The target is a UPF0175 family protein from Cyanophyceae.

Target sequence: MMSQLKIDYPETLPDALQQMQEQFEQEAKMAMAVKLFEMKRISSGLAAQLAGINRITFLLNLHRYSTYGCYEVQ

Starting nanobody, numbered sequentially along the chain: QVQLQESGGGLVQAGGSLRLSCAASGRTSSIKTVGWFRQAPGTEREFVAAISWKSGGTYYADSVKGRFTISIDKAKNTVYLQMNSLKPEDTAVYYCAALVPIGPGREEIYWGQGTQVTVSS

The two are predicted to dock like this:
Amino acid sequence: MMSQLKIDYPETLPDALQQMQEQFEQEAKMAMAVKLFEMKRISSGLAAQLAGINRITFLLNLHRYSTYGCYEVQ
Amino acid sequence: QVQLQESGGGLVQAGGSLRLSCAASGRTSSIKTVGWFRQAPGTEREFVAAISWKSGGTYYADSVKGRFTISIDKAKNTVYLQMNSLKPEDTAVYYCAALVPIGPGREEIYWGQGTQVTVSS
Repeated sequence: MMSQLKIDYPETLPDALQQMQEQFEQEAKMAMAVKLFEMKRISSGLAAQLAGINRITFLLNLHRYSTYGCYEVQ
Repeated sequence: QVQLQESGGGLVQAGGSLRLSCAASGRTSSIKTVGWFRQAPGTEREFVAAISWKSGGTYYADSVKGRFTISIDKAKNTVYLQMNSLKPEDTAVYYCAALVPIGPGREEIYWGQGTQVTVSS
């Protein structure tokens, strides 16, 4: 059983990040999942489910969302 | 199409050090990330550390921060896990895993066969 979270955001935001809308939304889900996991509020399994990806894939991508995540973009 | 081989495991006293190696072969230019996981009997496989093949960016589980260091030698297609200040709770089979993109929005994970690390008190 799945629930839905609706988030309103400025329609210009994906363009400001140089992303397609779907890419922006996936990155937002992943960022939320990573933060909750790092705060120890949810397990890695539940965080991966929230992000819509495999648990091992989630864990192997954590470095992209560290406190210094912008350094990984380069 | 990526093969991983771990080595360097063994028996060591608490407080000691070990260096694990994960040698990658095959289509290694496609590897995005390599990580280490470990599994003790009766537990789930636990994330230890990961490194980006391209950027060298790293991430560590809290339980190993400050004690373990992950690194990469791209010329040898080998990822290392330097484990210092080892504790009995670090006893496990250590596996390396490679994350490889195989198409748009598709990724595969390739696993090694594991290497045993035993830390005695």

All structures and binding effects here are computed, and however reasonable they look, none has been measured.

## Mutant 1: Y59F

What happens when Tyr59, in the nanobody's CDR2, becomes phenylalanine?

Result: Y59F is predicted to destabilize the complex. Tyr59 hydrogen-bonds to target Glu38 and rests against Glu38, Leu62 and His63. The mutant cannot be placed reliably, so its contacts are unknown. Phenylalanine lacks only the hydroxyl, which suggests that the hydrogen bond matters.

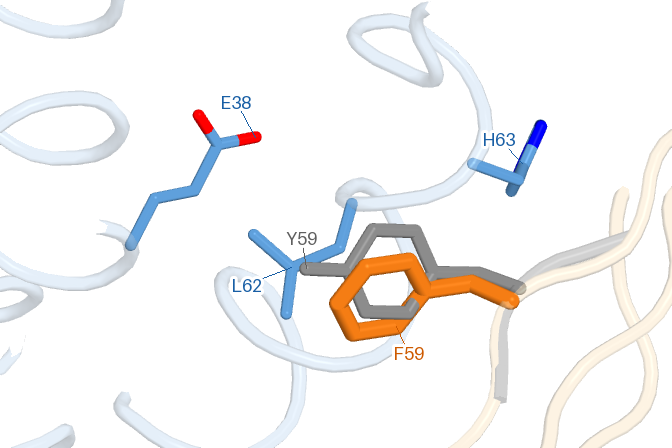
Y59F beside Glu38, Leu62 and His63, with the old side chain gray, the new one orange and target residues blue. These views use one predicted model apiece and draw its polar contacts as dashes; a bond that most other predictions lack is treated as absent in the text.

## Mutant 2: Y59N

How does asparagine fare at the same CDR2 position?

Result: The model predicts a less stable complex. Of tyrosine's three target partners, Asn59 keeps only Leu62, and a new contact between binder Thr33 and target His63 does not compensate. Asparagine can donate hydrogen bonds but is probably too short to reach Glu38.

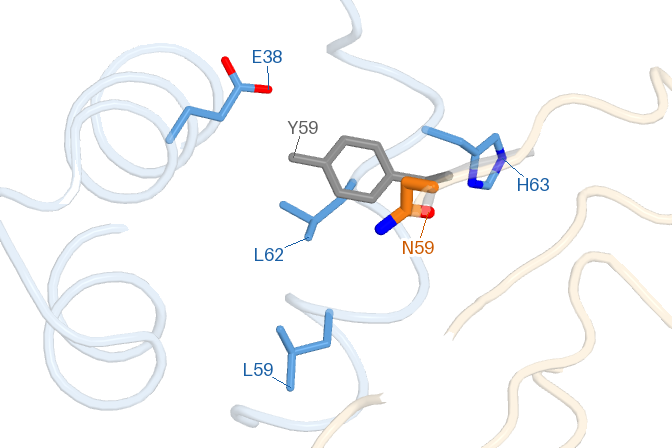
Y59N with target Glu38, Leu59, Leu62 and His63.

## Mutant 3: Y59E

What does glutamate do in place of Tyr59?

Result: Strong destabilization is predicted, and no dependable binding pose emerges. The mutation removes both the ring and its hydroxyl, and would plausibly put a negative charge near target Glu38, replacing a hydrogen bond with repulsion.

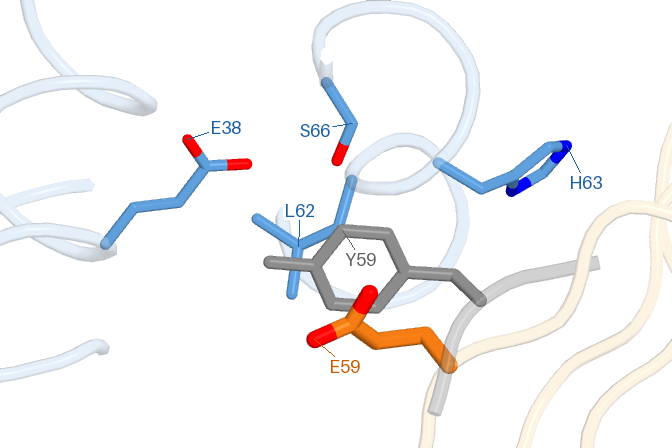
Y59E with target Glu38, Leu62, His63 and Ser66.

## Mutant 4: S52N

What follows when Ser52 in CDR2 becomes asparagine?

Result: S52N is predicted to destabilize the complex. Serine only grazes target His63, whereas asparagine sits against it. The added contact brings no benefit, perhaps because space here is tight.

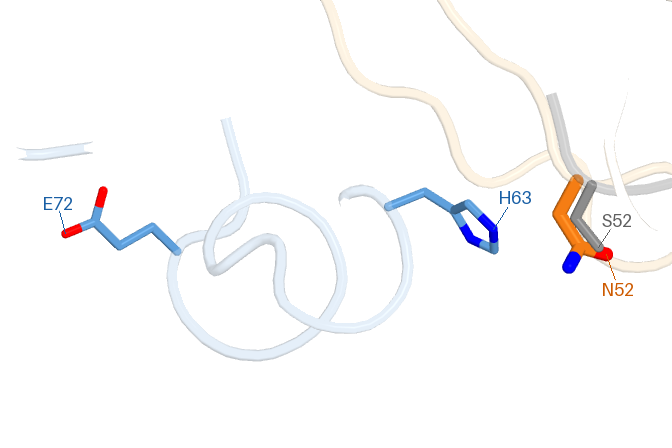
S52N with target His63 and Glu72.

## Mutant 5: P101R

How does the complex respond to arginine in place of Pro101 in CDR3?

Result: The mutation is predicted to stabilize it, and this mutant becomes the template, the design on which further mutations are made. Neither proline nor arginine touches the target consistently, so contacts do not explain the gain. A change in the loop's shape or charge could be responsible.

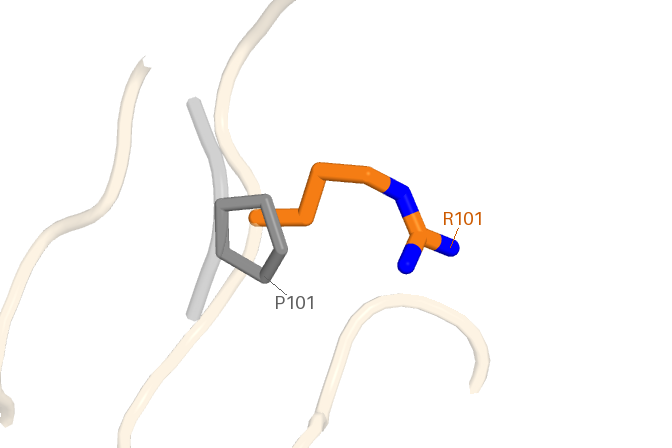
P101R, with no target residue near enough to be drawn.

## Mutant 6: S52Y

What is the effect of tyrosine at CDR2 position 52?

Result: Stability is predicted to fall. Tyr52 lies against target His63, which serine only brushes. Binder Thr33 loses the hydrogen bond it makes to His63 in the template and gains one to the backbone of target Leu60. The ring may be disturbing the fit around His63.

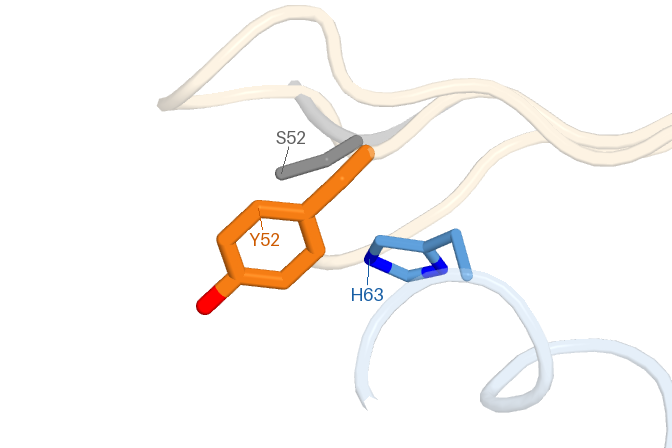
S52Y with target His63.

## Mutant 7: Y59H

What happens with histidine in place of Tyr59?

Result: Y59H is predicted to destabilize the complex. His59 touches target Leu62 but gives up Glu38 and His63. Binder Thr33 and Ser52 now lean on His63, while Thr33 loses its hydrogen bond to it and binder Leu99 loses target Leu60. Taken together, the mutations at position 59 suggest a need for both tyrosine's reach and its hydroxyl.

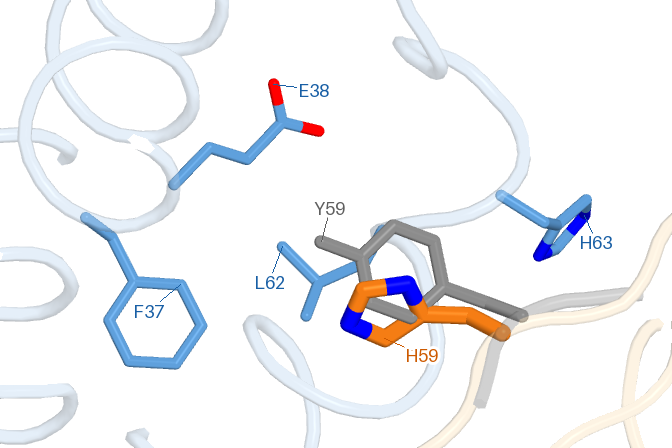
Y59H with target Phe37, Glu38, Leu62 and His63.

## Mutant 8: S52G

What comes of changing Ser52 to glycine?

Result: A more stable complex is predicted, and S52G joins P101R in the template. Like serine, glycine hardly meets target His63. Binder Thr33 gains a hydrogen bond to the backbone of target Leu60, this time keeping its bond to His63. Removing the side chain may let the neighboring residues settle against the target helix.

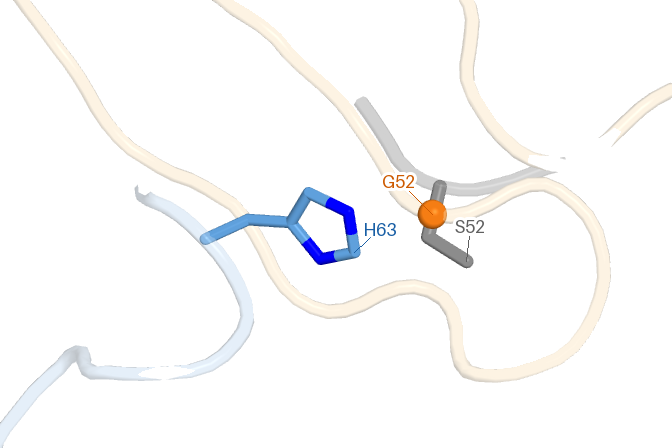
S52G with target His63.

## Mutant 9: G52F

How does phenylalanine compare with the template's Gly52?

Result: G52F is predicted to destabilize the complex severely. The ring presses on target His63 and Arg64, and the nanobody shifts. Binder Thr33 loses its hydrogen bond to His63, Tyr59 loses contact with His63, and Leu99 leaves target Thr57, which Ile109 now touches. Binder Lys32 ends up near the similarly charged Arg64. Bulk at position 52 appears to push the interface out of place.

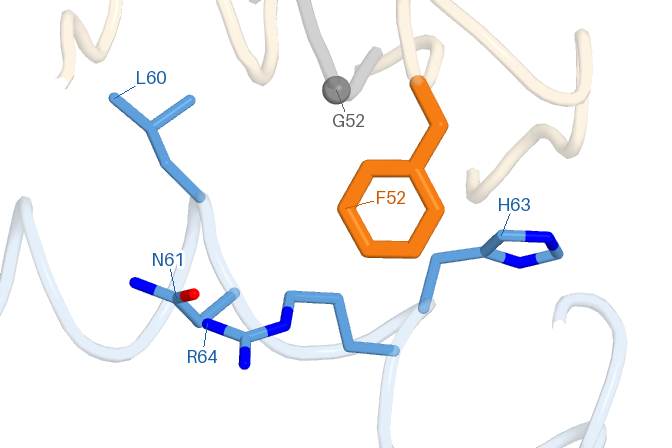
G52F with target Leu60, Asn61, His63 and Arg64.

## Mutant 10: L99K

What happens when Leu99 in CDR3 becomes lysine?

Result: The prediction is a loss of stability. Leucine covers target Thr57 and Leu60, and lysine exchanges those contacts for a hydrogen bond to target Asn61. Binder Thr33 also loses its bond to the Leu60 backbone. One polar contact seems a poor trade for nonpolar packing.

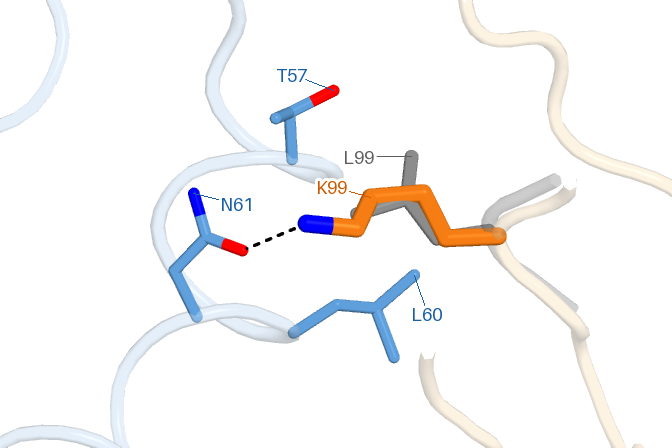
L99K with target Thr57, Leu60 and Asn61.

## Mutant 11: G52P

What does proline do in place of Gly52?

Result: It is predicted to destabilize the complex. Proline makes firmer contact with target His63 than glycine does, and the hydrogen bond from binder Thr33 to the Leu60 backbone disappears. Proline's rigidity may contribute, but crowding would account for every residue larger than serine tried here.

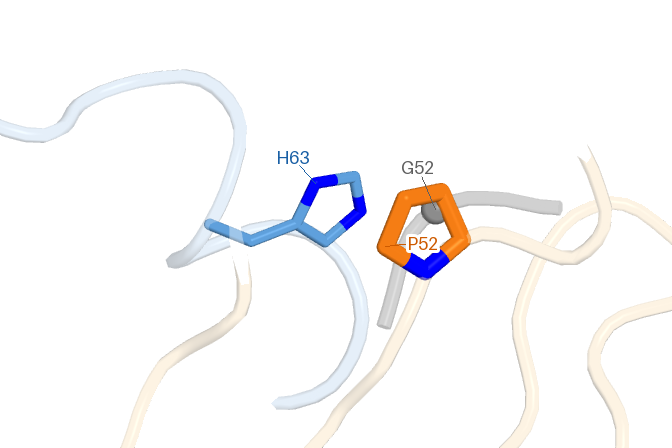
G52P with target His63.

## Mutant 12: T33S and E107D

What is the joint effect of serine for Thr33 in CDR1 and aspartate for Glu107 in CDR3?

Result: The pair is predicted to stabilize the complex, and both mutations enter the template. Ser33 keeps threonine's hydrogen bond to the backbone of target Leu60 but no longer packs against that residue, and it rests on His63 without hydrogen-bonding to it. Glu107 skims target Thr57, while Asp107 has no lasting contact.

Elsewhere, binder Phe47 gains target Leu62 and Ile109 gains Leu60, though Tyr59 loses His63. The extra hydrophobic packing may explain the gain, but neither mutation is tested alone, so neither can take the credit.

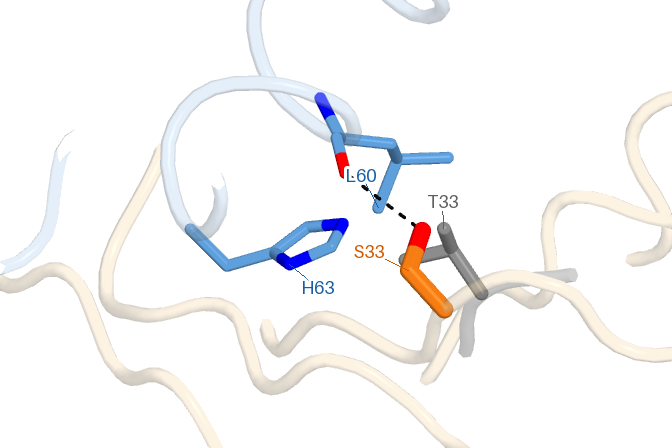
T33S with target Leu60 and His63.

## Mutant 13: S33L

How does leucine fare in place of Ser33 in CDR1?

Result: A large drop in stability is predicted, and the model finds no trustworthy pose. Serine bonds to the backbone of target Leu60 and nestles against His63. Leucine has no hydroxyl and is probably too bulky for a spot that accepts serine or threonine.

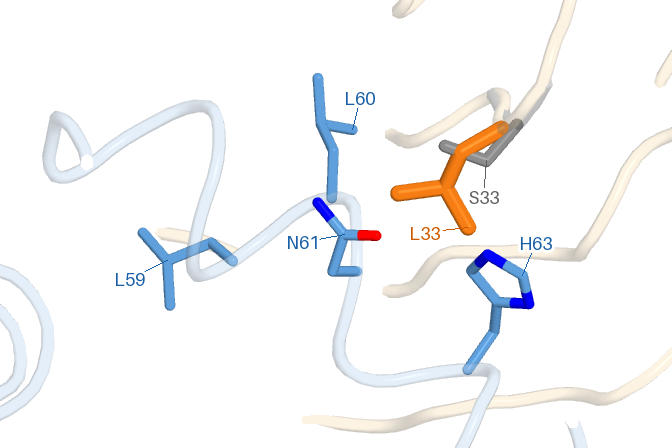
S33L laid onto the template's pose, with target Leu59, Leu60, Asn61 and His63.

## Mutant 14: G35D and I51V

What happens when Gly35 in CDR1 becomes aspartate and Ile51 in CDR2 becomes valine?

Result: Together they are predicted to destabilize the complex strongly. Glycine scarcely reaches target Leu60, whereas Asp35 contacts it and hydrogen-bonds to its backbone. Position 51 only brushes target His63, before and after. Meanwhile, binder Tyr59 loses both its hydrogen bond and its packing with Glu38, and Leu99 loses Thr57. Burying a charge beside Leu60 is a plausible cause, but the effects of the two mutations cannot be separated.

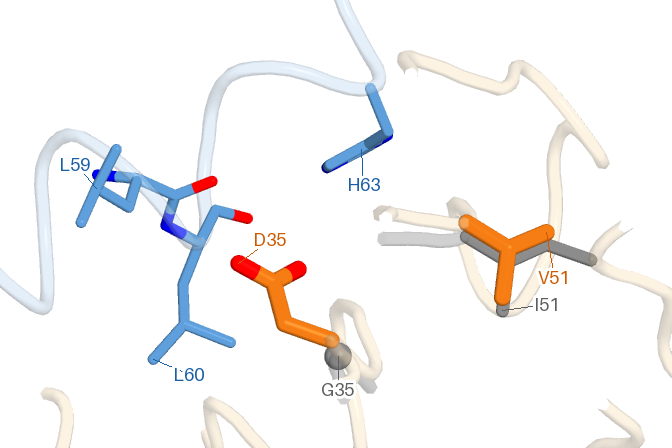
G35D and I51V with target Leu59, Leu60 and His63.

## Mutant 15: A97S

What does serine do in place of Ala97, at the base of CDR3?

Result: Predicted stability is essentially unchanged, and the template keeps alanine. Alanine lightly touches target Leu60, and serine lightly touches both Ile56 and Leu60. Binder Ile109 loses its Leu60 contact at no evident cost. Either small residue seems to fit.

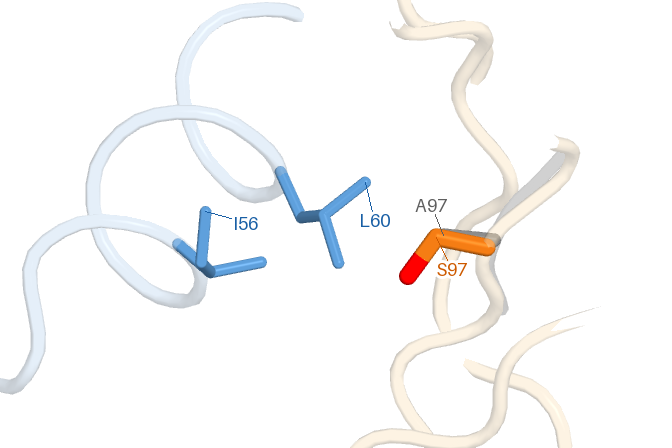
A97S with target Ile56 and Leu60.

## Mutant 16: I109V

What is the effect of changing Ile109 in CDR3 to valine?

Result: I109V is predicted to leave the complex about as stable as before, and isoleucine stays. Both residues lie against target Ile56 and Leu60, so the extra carbon appears dispensable.

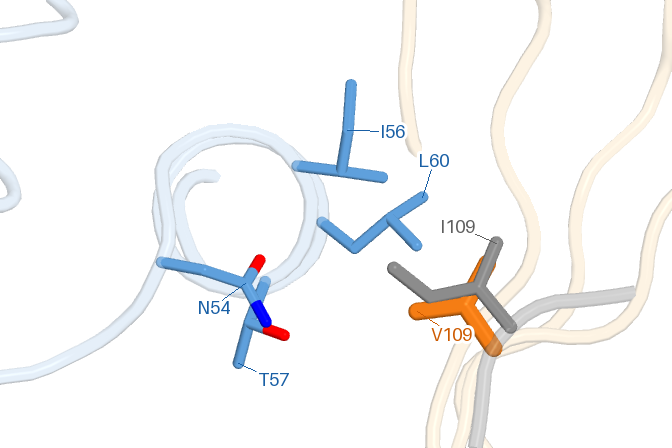
I109V with target Asn54, Ile56, Thr57 and Leu60.

## What this target wants from a binder

The best design overall is mutant 12, which carries T33S, S52G, P101R and E107D. It is predicted to form a far more stable complex than the starting nanobody, although confidence in its modelled interface is moderate.

Final sequence: QVQLQESGGGLVQAGGSLRLSCAASGRTSSIKSVGWFRQAPGTEREFVAAIGWKSGGTYYADSVKGRFTISIDKAKNTVYLQMNSLKPEDTAVYYCAALVRIGPGRDEIYWGQGTQVTVSS

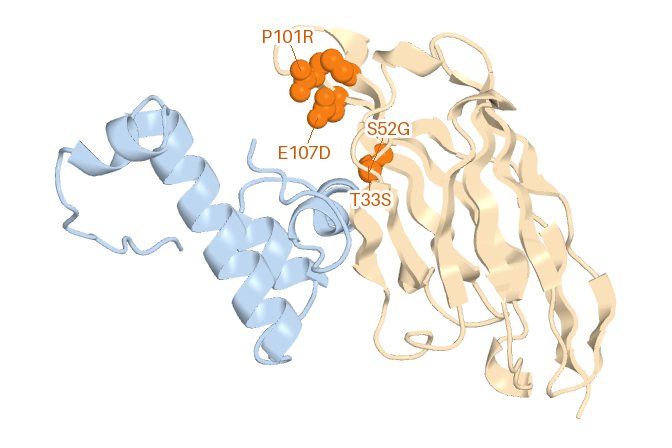
The whole final complex, with the target pale blue, the binder pale orange and side chains that differ from the start as orange spheres.

The predictions favor nonpolar cover for the target's helical patch of Ile56, Thr57, Leu59, Leu60 and Leu62. Framework residues Phe37, Phe47 and Trp111, none of them varied here, provide it along with CDR3 Leu99 and Ile109. Position 99 prefers leucine to lysine, while position 109 accepts isoleucine or valine.

Among the polar contacts, the clearest predicted preference is tyrosine at binder position 59, bonded to target Glu38. Position 33 suits a small hydroxyl-bearing residue that can bond to the Leu60 backbone. The final model also has a salt bridge from binder Asp62 to target Lys40, and hydrogen bonds from binder Lys32 and Ser55 to target Gln74 and Glu72 respectively, though no mutant tests these.

The predictions also favor glycine at position 52, beside target His63, and arginine over proline at 101, for reasons the contacts leave open. They argue against bulk at 33 or 52, against replacing Tyr59, especially with an acid, and against combining G35D with I51V. On this surface, a new contact is often not worth disturbing the existing ones.